Substitutions in a minibinder against a Bacteroidota four helix bundle protein

The target was a four helix bundle protein from Bacteroidota.

Target sequence: MERMLRHNFKNLRIWQKSMDLVDLIYAYTDDLPIEERYNLISQINRSVCSVPSNIAEGSGKRTSLHFGEFLTTALTSSFELDTQLLICKRRCYGSSKKLEECLELLAEVQKMIFAFREYILNNEIRTQNLNS

Starting binder sequence: SPTPEELKAALREAIEEMENPEAARELLRVVDETGVDTLDDVQALLDIVERHPDVELFVLERIVELRDEIAAQ

Computed backbone of the complex, before any changes:
């Protein structure tokens, strides 16, 4: 079997931490006003789910450029999420404690993705197909 | 935040899960001989990864994490 080793994304800490962020965000958005269901809640949940989804998809790509592009998309989704959470903060929505925990973990995830992406793009890391 | 010792342990664990035993031996040799205390030590690890295209991304991630911790000292 050509192992799905290029899909061992579950061992990436950026993926693991972003999945933890998904859990935290859903716990936060569960308490938001029902009036936001088809607006902020929908947007926040979509944005946060995009982060680990793009990390996973990028990890399966053949080149560091393509992987880097998906990490960029994960990072920009995280900026969208960041903005949406700050809107919630200004509206005083939900638990302020849960929101601050989300913002703190979000910042950590952003730093980790940025660092890994920076290395991959600047050093053209090798993948099986890139170096074959 | 993980300590340098925790990051080194995590790197060793990641190397032990690698499928390419030659690459793993080369990486472990650097870890064992240097303790990966300097950015030059990290570069030695990255040079090995460059020569072995089948090294898993999570191994590279652990090396980058350790690099960033060393650089922040």
């Amino acid at each position: 079997m050509e192992r799905m080793l290029r899909h061992n994304f579950k061992n990436l800490r950026i993926w693991q931490k972003s999945m933890d962020l998904v859990d935290l965000i859903y716990a936060y958005t569960d308490d938001l006003p029902i009036e936001e269901r088809y607006n902020l809640i929908s947007q926040i949940n979509r944005s946060v789910c995009s982060v680990p989804s793009n990390i996973a998809e990028g990890s399966g790509k053949r080149t560091s450029l393509h992987f880097g592009e998906f990490l960029t998309t994960a990072l920009t989704s995280s900026f969208e999420l960041d903005t949406q959470l700050l809107i919630c903060k200004r509206r005083c929505y939900g638990s302020s404690k849960k929101l601050e925990e989300c913002l703190e973990l979000l910042a950590e995830v952003q730093k980790m993705i940025f660092a890994f992406r920076e290395y991959i793009l600047n050093n053209e890391i090798r993948t099986q197909n890139l170096n074959s | 935040s993980p300590t340098p010792e925790e990051l080194k342990a995590a790197l060793r664990e990641a190397i032990e899960e690698m499928e390419n035993p030659e690459a793993a031996r080369e990486l472990l040799r650097v870890v064992d001989e240097t303790g990966v205390d300097t950015l030059d030590d990290v570069q030695a690890l990255l040079d090995i990864v460059e020569r072995h295209p089948d090294v898993e991304l999570f191994v590279l991630e652990r090396i980058v994490e350790l690099r960033d911790e060393i650089a922040a000292q």

All structures and effects on binding described here were predicted computationally, and none was measured.

Relative to the starting design, P53V/E61V/R62D made the binder a far poorer predicted partner for the target. Originally, binder E61 in helix 4 lay against target L12, R13 and F116 and hydrogen bonded to the backbone of R13 and I14, while binder R62 bonded to the backbone of target N11. The variant had no reliable bound position. Valine cannot form side-chain hydrogen bonds, which offered a likely cause, although the substitutions were not separated. The starting design remained the current lead.

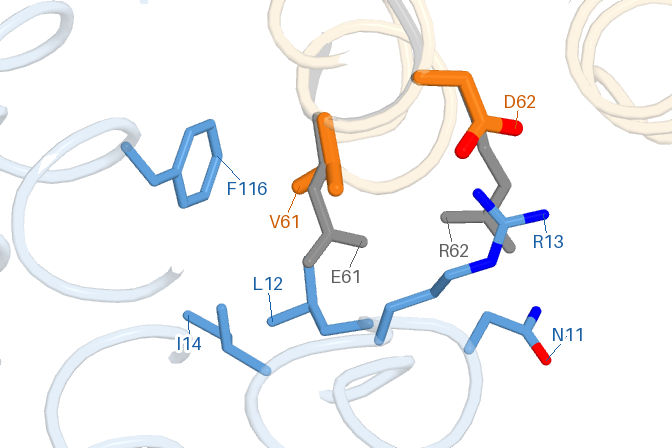
E61V/R62D laid onto the earlier pose, with old side chains in gray, new ones in orange and target N11, L12, R13, I14 and F116 in blue. Only one of the repeated predictions is pictured each time, with dashes for its possible hydrogen bonds; the discussion ignores those that don't recur across predictions.

In our computational screen, L60R/R62L was predicted to weaken binding greatly. Binder L60, also in helix 4, had rested on a hydrophobic patch formed by target F116, Y119 and I125. Arginine brought a charge to this position, and leucine at 62 could not supply the side-chain bond to target N11. Either change might explain why no convincing complex emerged.

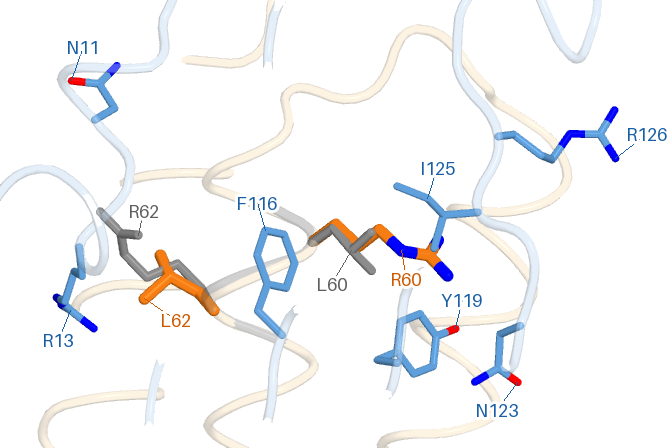
L60R/R62L laid onto the earlier pose, near target N11, R13, F116, Y119 and I125.

Applied to the current lead, E56S/L57Q/E61Y was predicted to be detrimental to binding. The binder adopted a different pose. Its residue 57 left target S59 and F67 to lie against R13 and F116 and hydrogen bond to the M112 backbone. Binder Y61 met target F116 and I120 but lacked the glutamate's backbone bonds, and the new contacts apparently did not compensate.

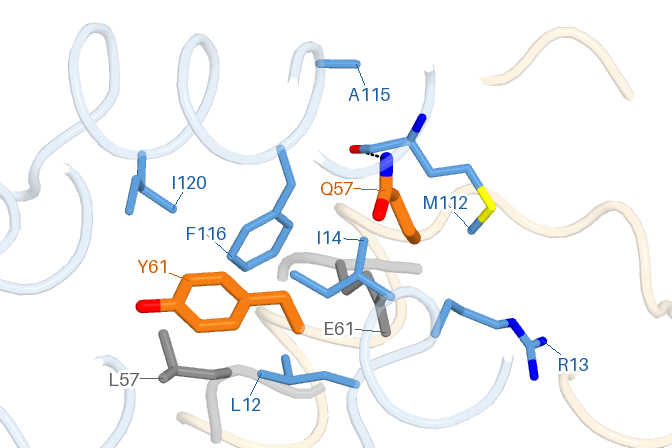
L57Q/E61Y with target L12, R13, I14, M112, F116 and I120.

Compared with the current lead, R62E/R67H gave a much poorer binder in the model. Binder R62 had sat close to target R13, so reversing its charge might have seemed attractive, yet the variant could not be placed with confidence. The arginine's packing and its bond to target N11 may have outweighed the repulsion. Binder R67 had only grazed target A115 and Y119, though its replacement could also have contributed.

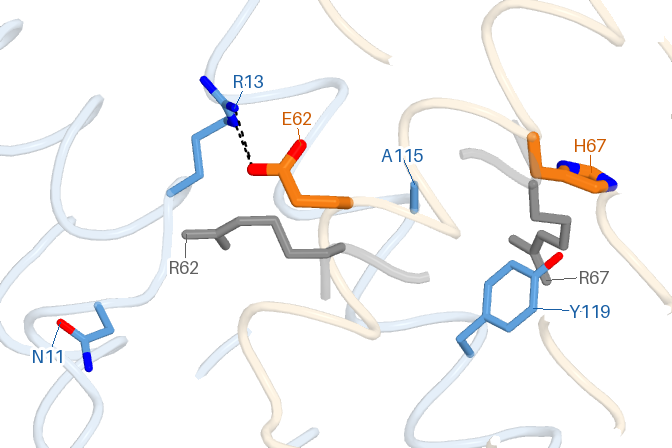
R62E/R67H with target N11, R13, A115 and Y119.

In the screen, E61V/R62S was predicted to weaken binding sharply. No dependable pose remained once both side chains that bonded to the target backbone at N11, R13 and I14 were replaced. Serine can donate a hydrogen bond, but it was probably too short to stand in for arginine.

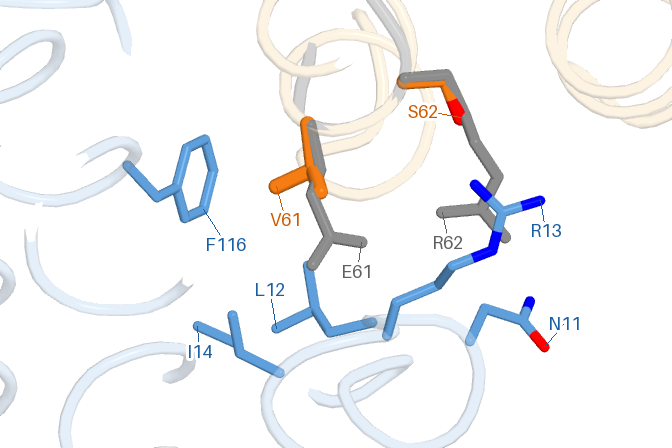
E61V/R62S laid onto the earlier pose, beside target N11, L12, R13, I14 and F116.

Introduced into the current lead, E56L/E61K/D68E was predicted to be highly detrimental. Binder E56 and D68 had made only marginal contact, with target N8 and A115 respectively, so position 61 was the likeliest reason the pose became uncertain. Backbone NH groups need a hydrogen bond acceptor, whereas lysine is a donor and would also bring positive charge toward target R13.

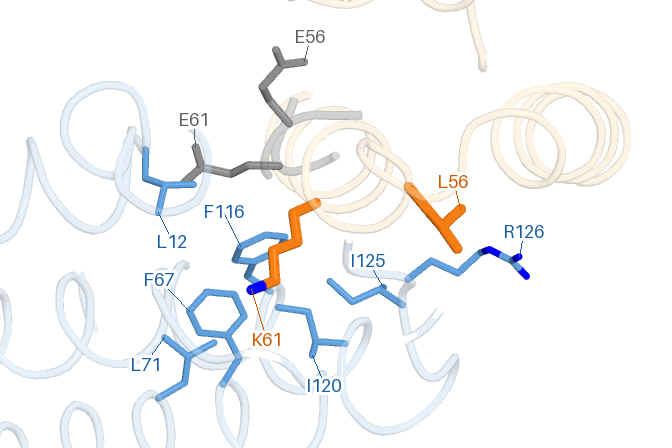
E56L/E61K laid onto the earlier pose, among target L12, F67, L71, F116, I120, I125 and R126.

Relative to the current lead, E50A/P53L/D54Q made a far weaker predicted binder. Binder E50 in helix 3 and P53 in the following loop had just brushed target R126, and binder D54 had no persistent partner. These contacts did not explain the loss of a defined pose. The substitutions may have disturbed the turn leading into helix 4.

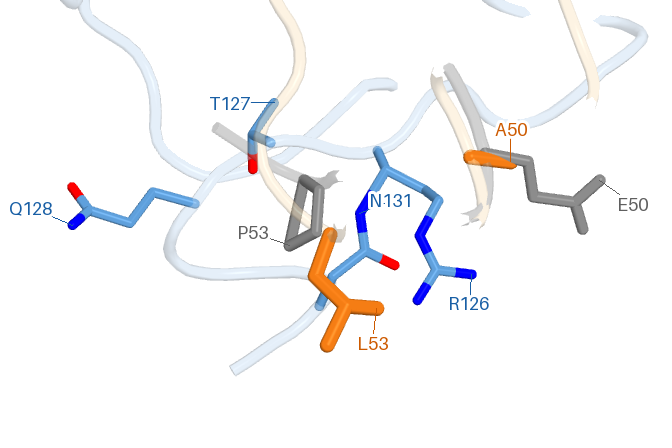
E50A/P53L laid onto the earlier pose, near target R126, T127, Q128 and N131.

When screened, L46M/D54Y/E61N was predicted to reduce binding severely. Binder L46 in helix 3 had leaned on target Y119, but the variant gave no trustworthy complex in which to assess methionine. Asparagine at binder position 61 is polar, yet shorter than glutamate and uncharged, so it plausibly failed to reproduce the bonds to the target backbone.

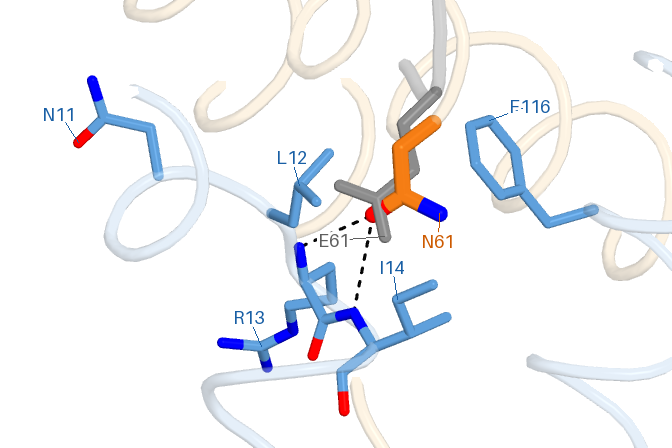
E61N with target N11, L12, R13, I14 and F116.

Applied to the same lead, E50Q/E61M was predicted to be very harmful to binding. The binder's placement again became uncertain. Methionine has roughly the reach of glutamate but no carboxylate, and the accompanying substitution was a mild one at the periphery. This suggested that filling the space at binder position 61 was not enough.

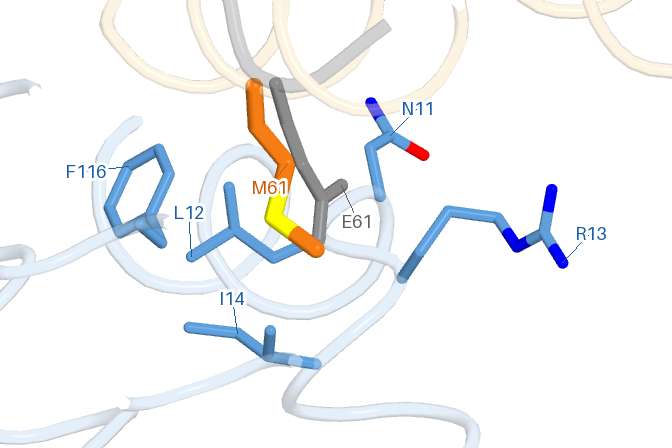
E61M with target N11, L12, R13, I14 and F116.

Set against the current lead, E50W/F58H/V64W produced a much poorer modelled binder. In helix 4, binder F58 had contacted target N8, N11 and L12, and binder V64 had fitted against target F116 and Y119. Tryptophan may have been too bulky for the valine's place, but without a credible pose the effect could not be assigned to one substitution.

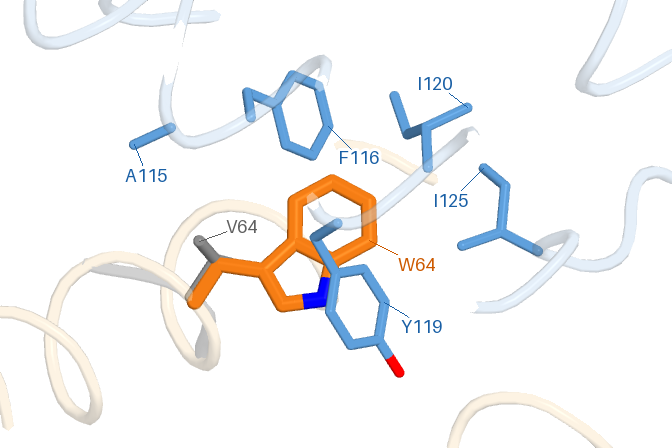
V64W laid onto the earlier pose, beside target A115, F116, Y119, I120 and I125.

In our screen, L46M/V64Y was predicted to weaken binding by a wide margin. Both original binder residues had touched target Y119, and changing them together left no well-defined complex. As with tryptophan, a large aromatic ring at binder position 64 may have crowded the target helix, although L46M could have shared responsibility.

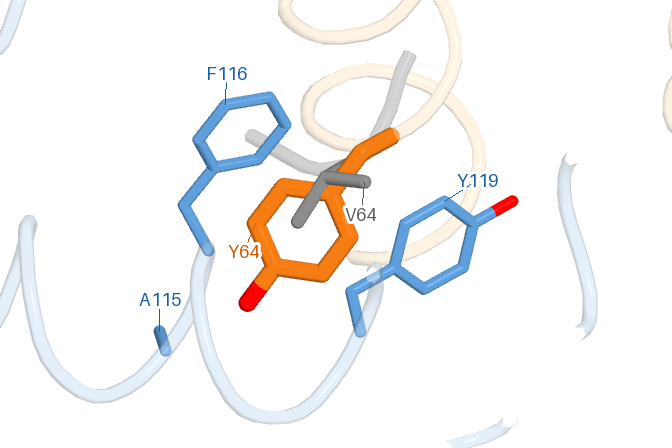
V64Y with target A115, F116 and Y119.

Applied to the current lead, P2E/P21V/L60I was predicted to be beneficial for binding. Binder E2, near the amino terminus, formed a salt bridge with target R13 where proline had made no lasting contact. Binder I60 kept target Y119 and I125 but left F116, and position 21 in helix 2 had no steady partner before or after. The pose shifted, so that binder L57 exchanged target S59 for T127, binder V64 gained target A115, and binder F58 lost target N8. The added charge pair, the altered fit or both may have helped. This variant became the current lead.

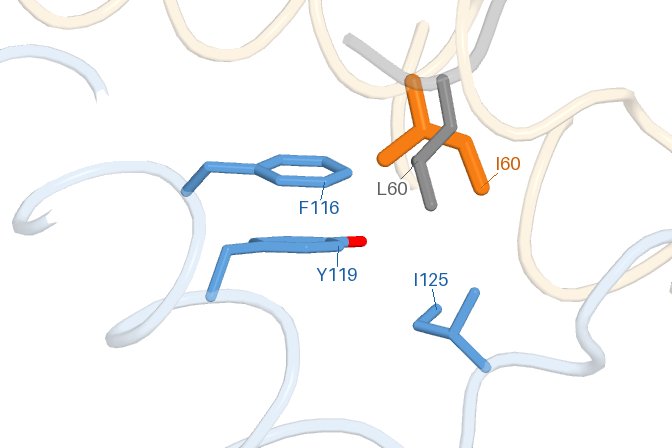
L60I with target F116, Y119 and I125.

Relative to this new lead, E2P/G35D/I60L made a poorer predicted binder. The reversions removed the salt bridge from binder position 2 to target R13 and returned binder L60 to target F116. Binder F58 regained target N8, while binder V64 and E65 lost their packing against target A115 and R13 respectively. Binder D35, in a loop, had no stable contact. Since binder V21 was still present, the earlier gain probably involved E2 or I60, although G35D may have carried its own cost.

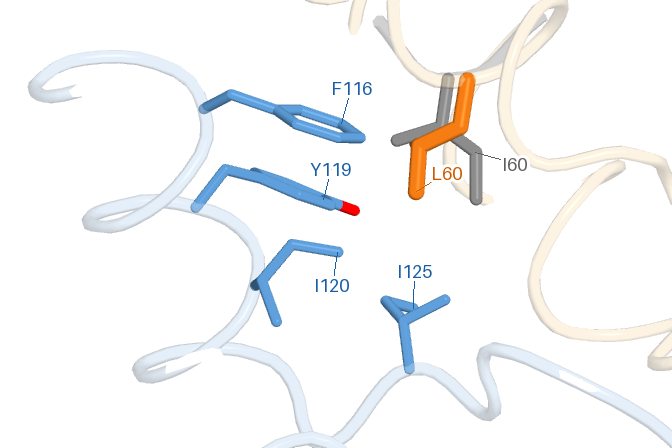
I60L with target F116, Y119, I120 and I125.

In the computational screen, P53D/D68T was predicted to strengthen binding greatly. Binder D68 in helix 4 had scarcely reached target A115, whereas T68 packed against target K111. Binder D53 only skimmed target R126, as proline had. Elsewhere, binder E61 gained packing with target I14, and binder E2 added a salt bridge to target K17 while also nearing the like-charged E108. Threonine's methyl group may have helped the helix settle against the target, but neither substitution was tested alone. Both were carried forward in the new current lead.

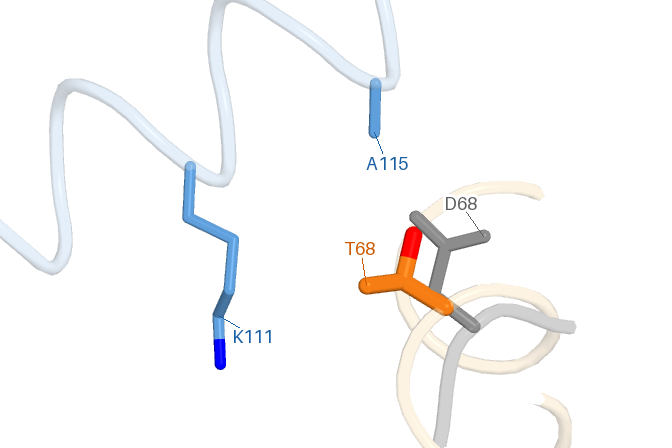
D68T with target K111 and A115.

Added to that lead, E19K/E50D was predicted to be roughly neutral for binding. Binder E19, in a loop, had formed a salt bridge with target R6, which lysine could not maintain. Meanwhile binder D50 gained a salt bridge with target R126. The loss and gain may have offset each other, and the substitutions were not kept.

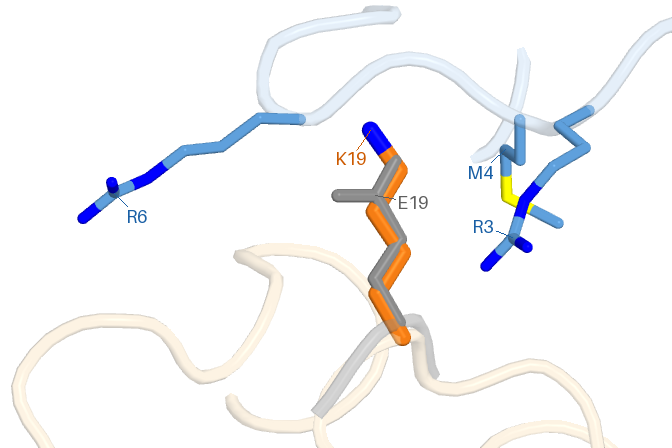
E19K with target R3, M4 and R6.

Compared with the current lead, E19Q/F58E/E65M gave a weaker binder in the prediction. Binder Q19 lost the salt bridge to target R6, and binder M65 preserved packing with target R13 and M112 but not the charge pairing with R13. The bridge from binder E2 to target K17 also disappeared. A new hydrogen bond from binder E58 to target N11 and a bridge from binder E69 to target K111 seemed insufficient to make up the difference.

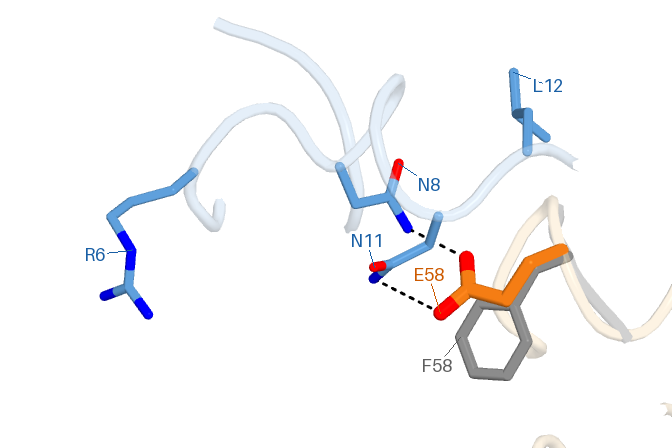
F58E with target R6, N8, N11 and L12.

On screening, E2W/D54E/E56R was predicted to weaken binding considerably. Binder W2 lay against target R13 but gave up the salt bridges to R13 and K17, and binder E61 no longer packed against target I14. In the binder loop, E54 found no regular partner and R56 only glanced off target N8. The lost negative charge at binder position 2 was therefore the most direct candidate for this large decline, consistent with the proline reversion.

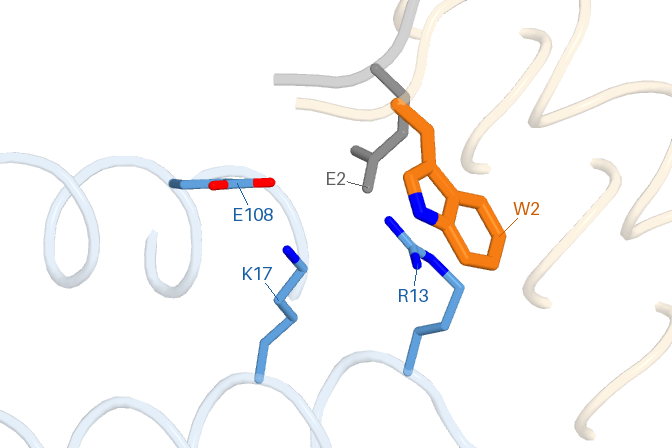
E2W with target R13, K17 and E108.

Applied to the current lead, E61M/V64M was predicted to be strongly detrimental to binding. It removed the binder carboxylate that bonded to the backbone of target R13 and I14 and lengthened the side chain facing target A115 and Y119. No reliable pose survived, suggesting that the contacts gained elsewhere could not make up for changes at the centre of helix 4.

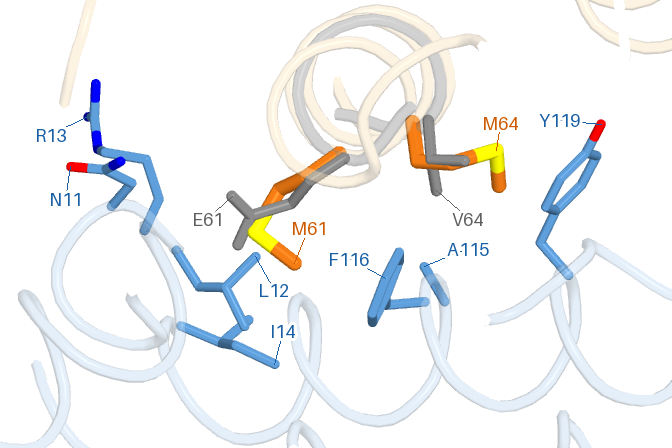
E61M/V64M with target N11, L12, R13, I14, A115, F116 and Y119.

The best design overall carried P2E/P21V/P53D/L60I/D68T. It had a confidently modelled interface and was predicted to bind far better than the starting design.

Final binder sequence: SETPEELKAALREAIEEMENVEAARELLRVVDETGVDTLDDVQALLDIVERHDDVELFVIERIVELRTEIAAQ

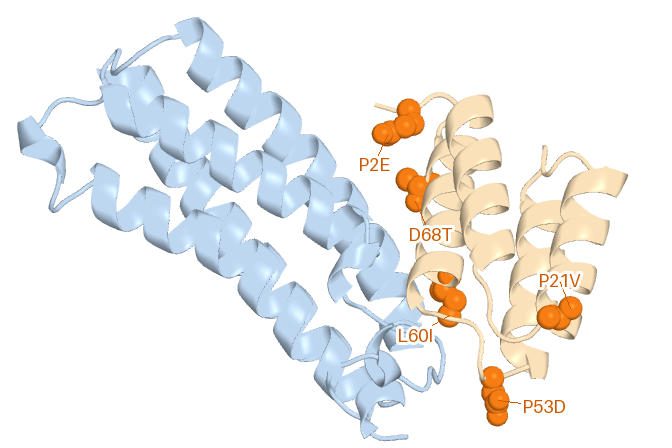
The final complex, with the target in pale blue, the binder in pale orange and side chains that differ from the start as orange spheres.

Against this target, the predictions favored an interface built on binder helix 4, with glutamate at 61 and arginine at 62 hydrogen bonding to the target backbone at N11, R13 and I14. Every variant that replaced either fared worse, although each contained other substitutions. Beside this polar anchor, they favored aliphatic binder residues, L46, I60 and V64, against the surface formed by target A115, Y119 and I125. Binder L57 added packing with target F67 and T127, and binder F58 with target N11. Binder T68, which met target K111, was favored in combination with D53.

Around that core, the predictions favored acidic side chains facing the target's basic ones: binder E2 with target R13 and K17, binder E65 with target R13, and binder E19 with target R6, the last apparently exchangeable for a salt bridge elsewhere. With the caution due to combined substitutions, they argued against removing the carboxylate at binder position 2 or 61, placing arginine at 60, enlarging the valine at 64, or replacing R62 merely because it lay near a like charge.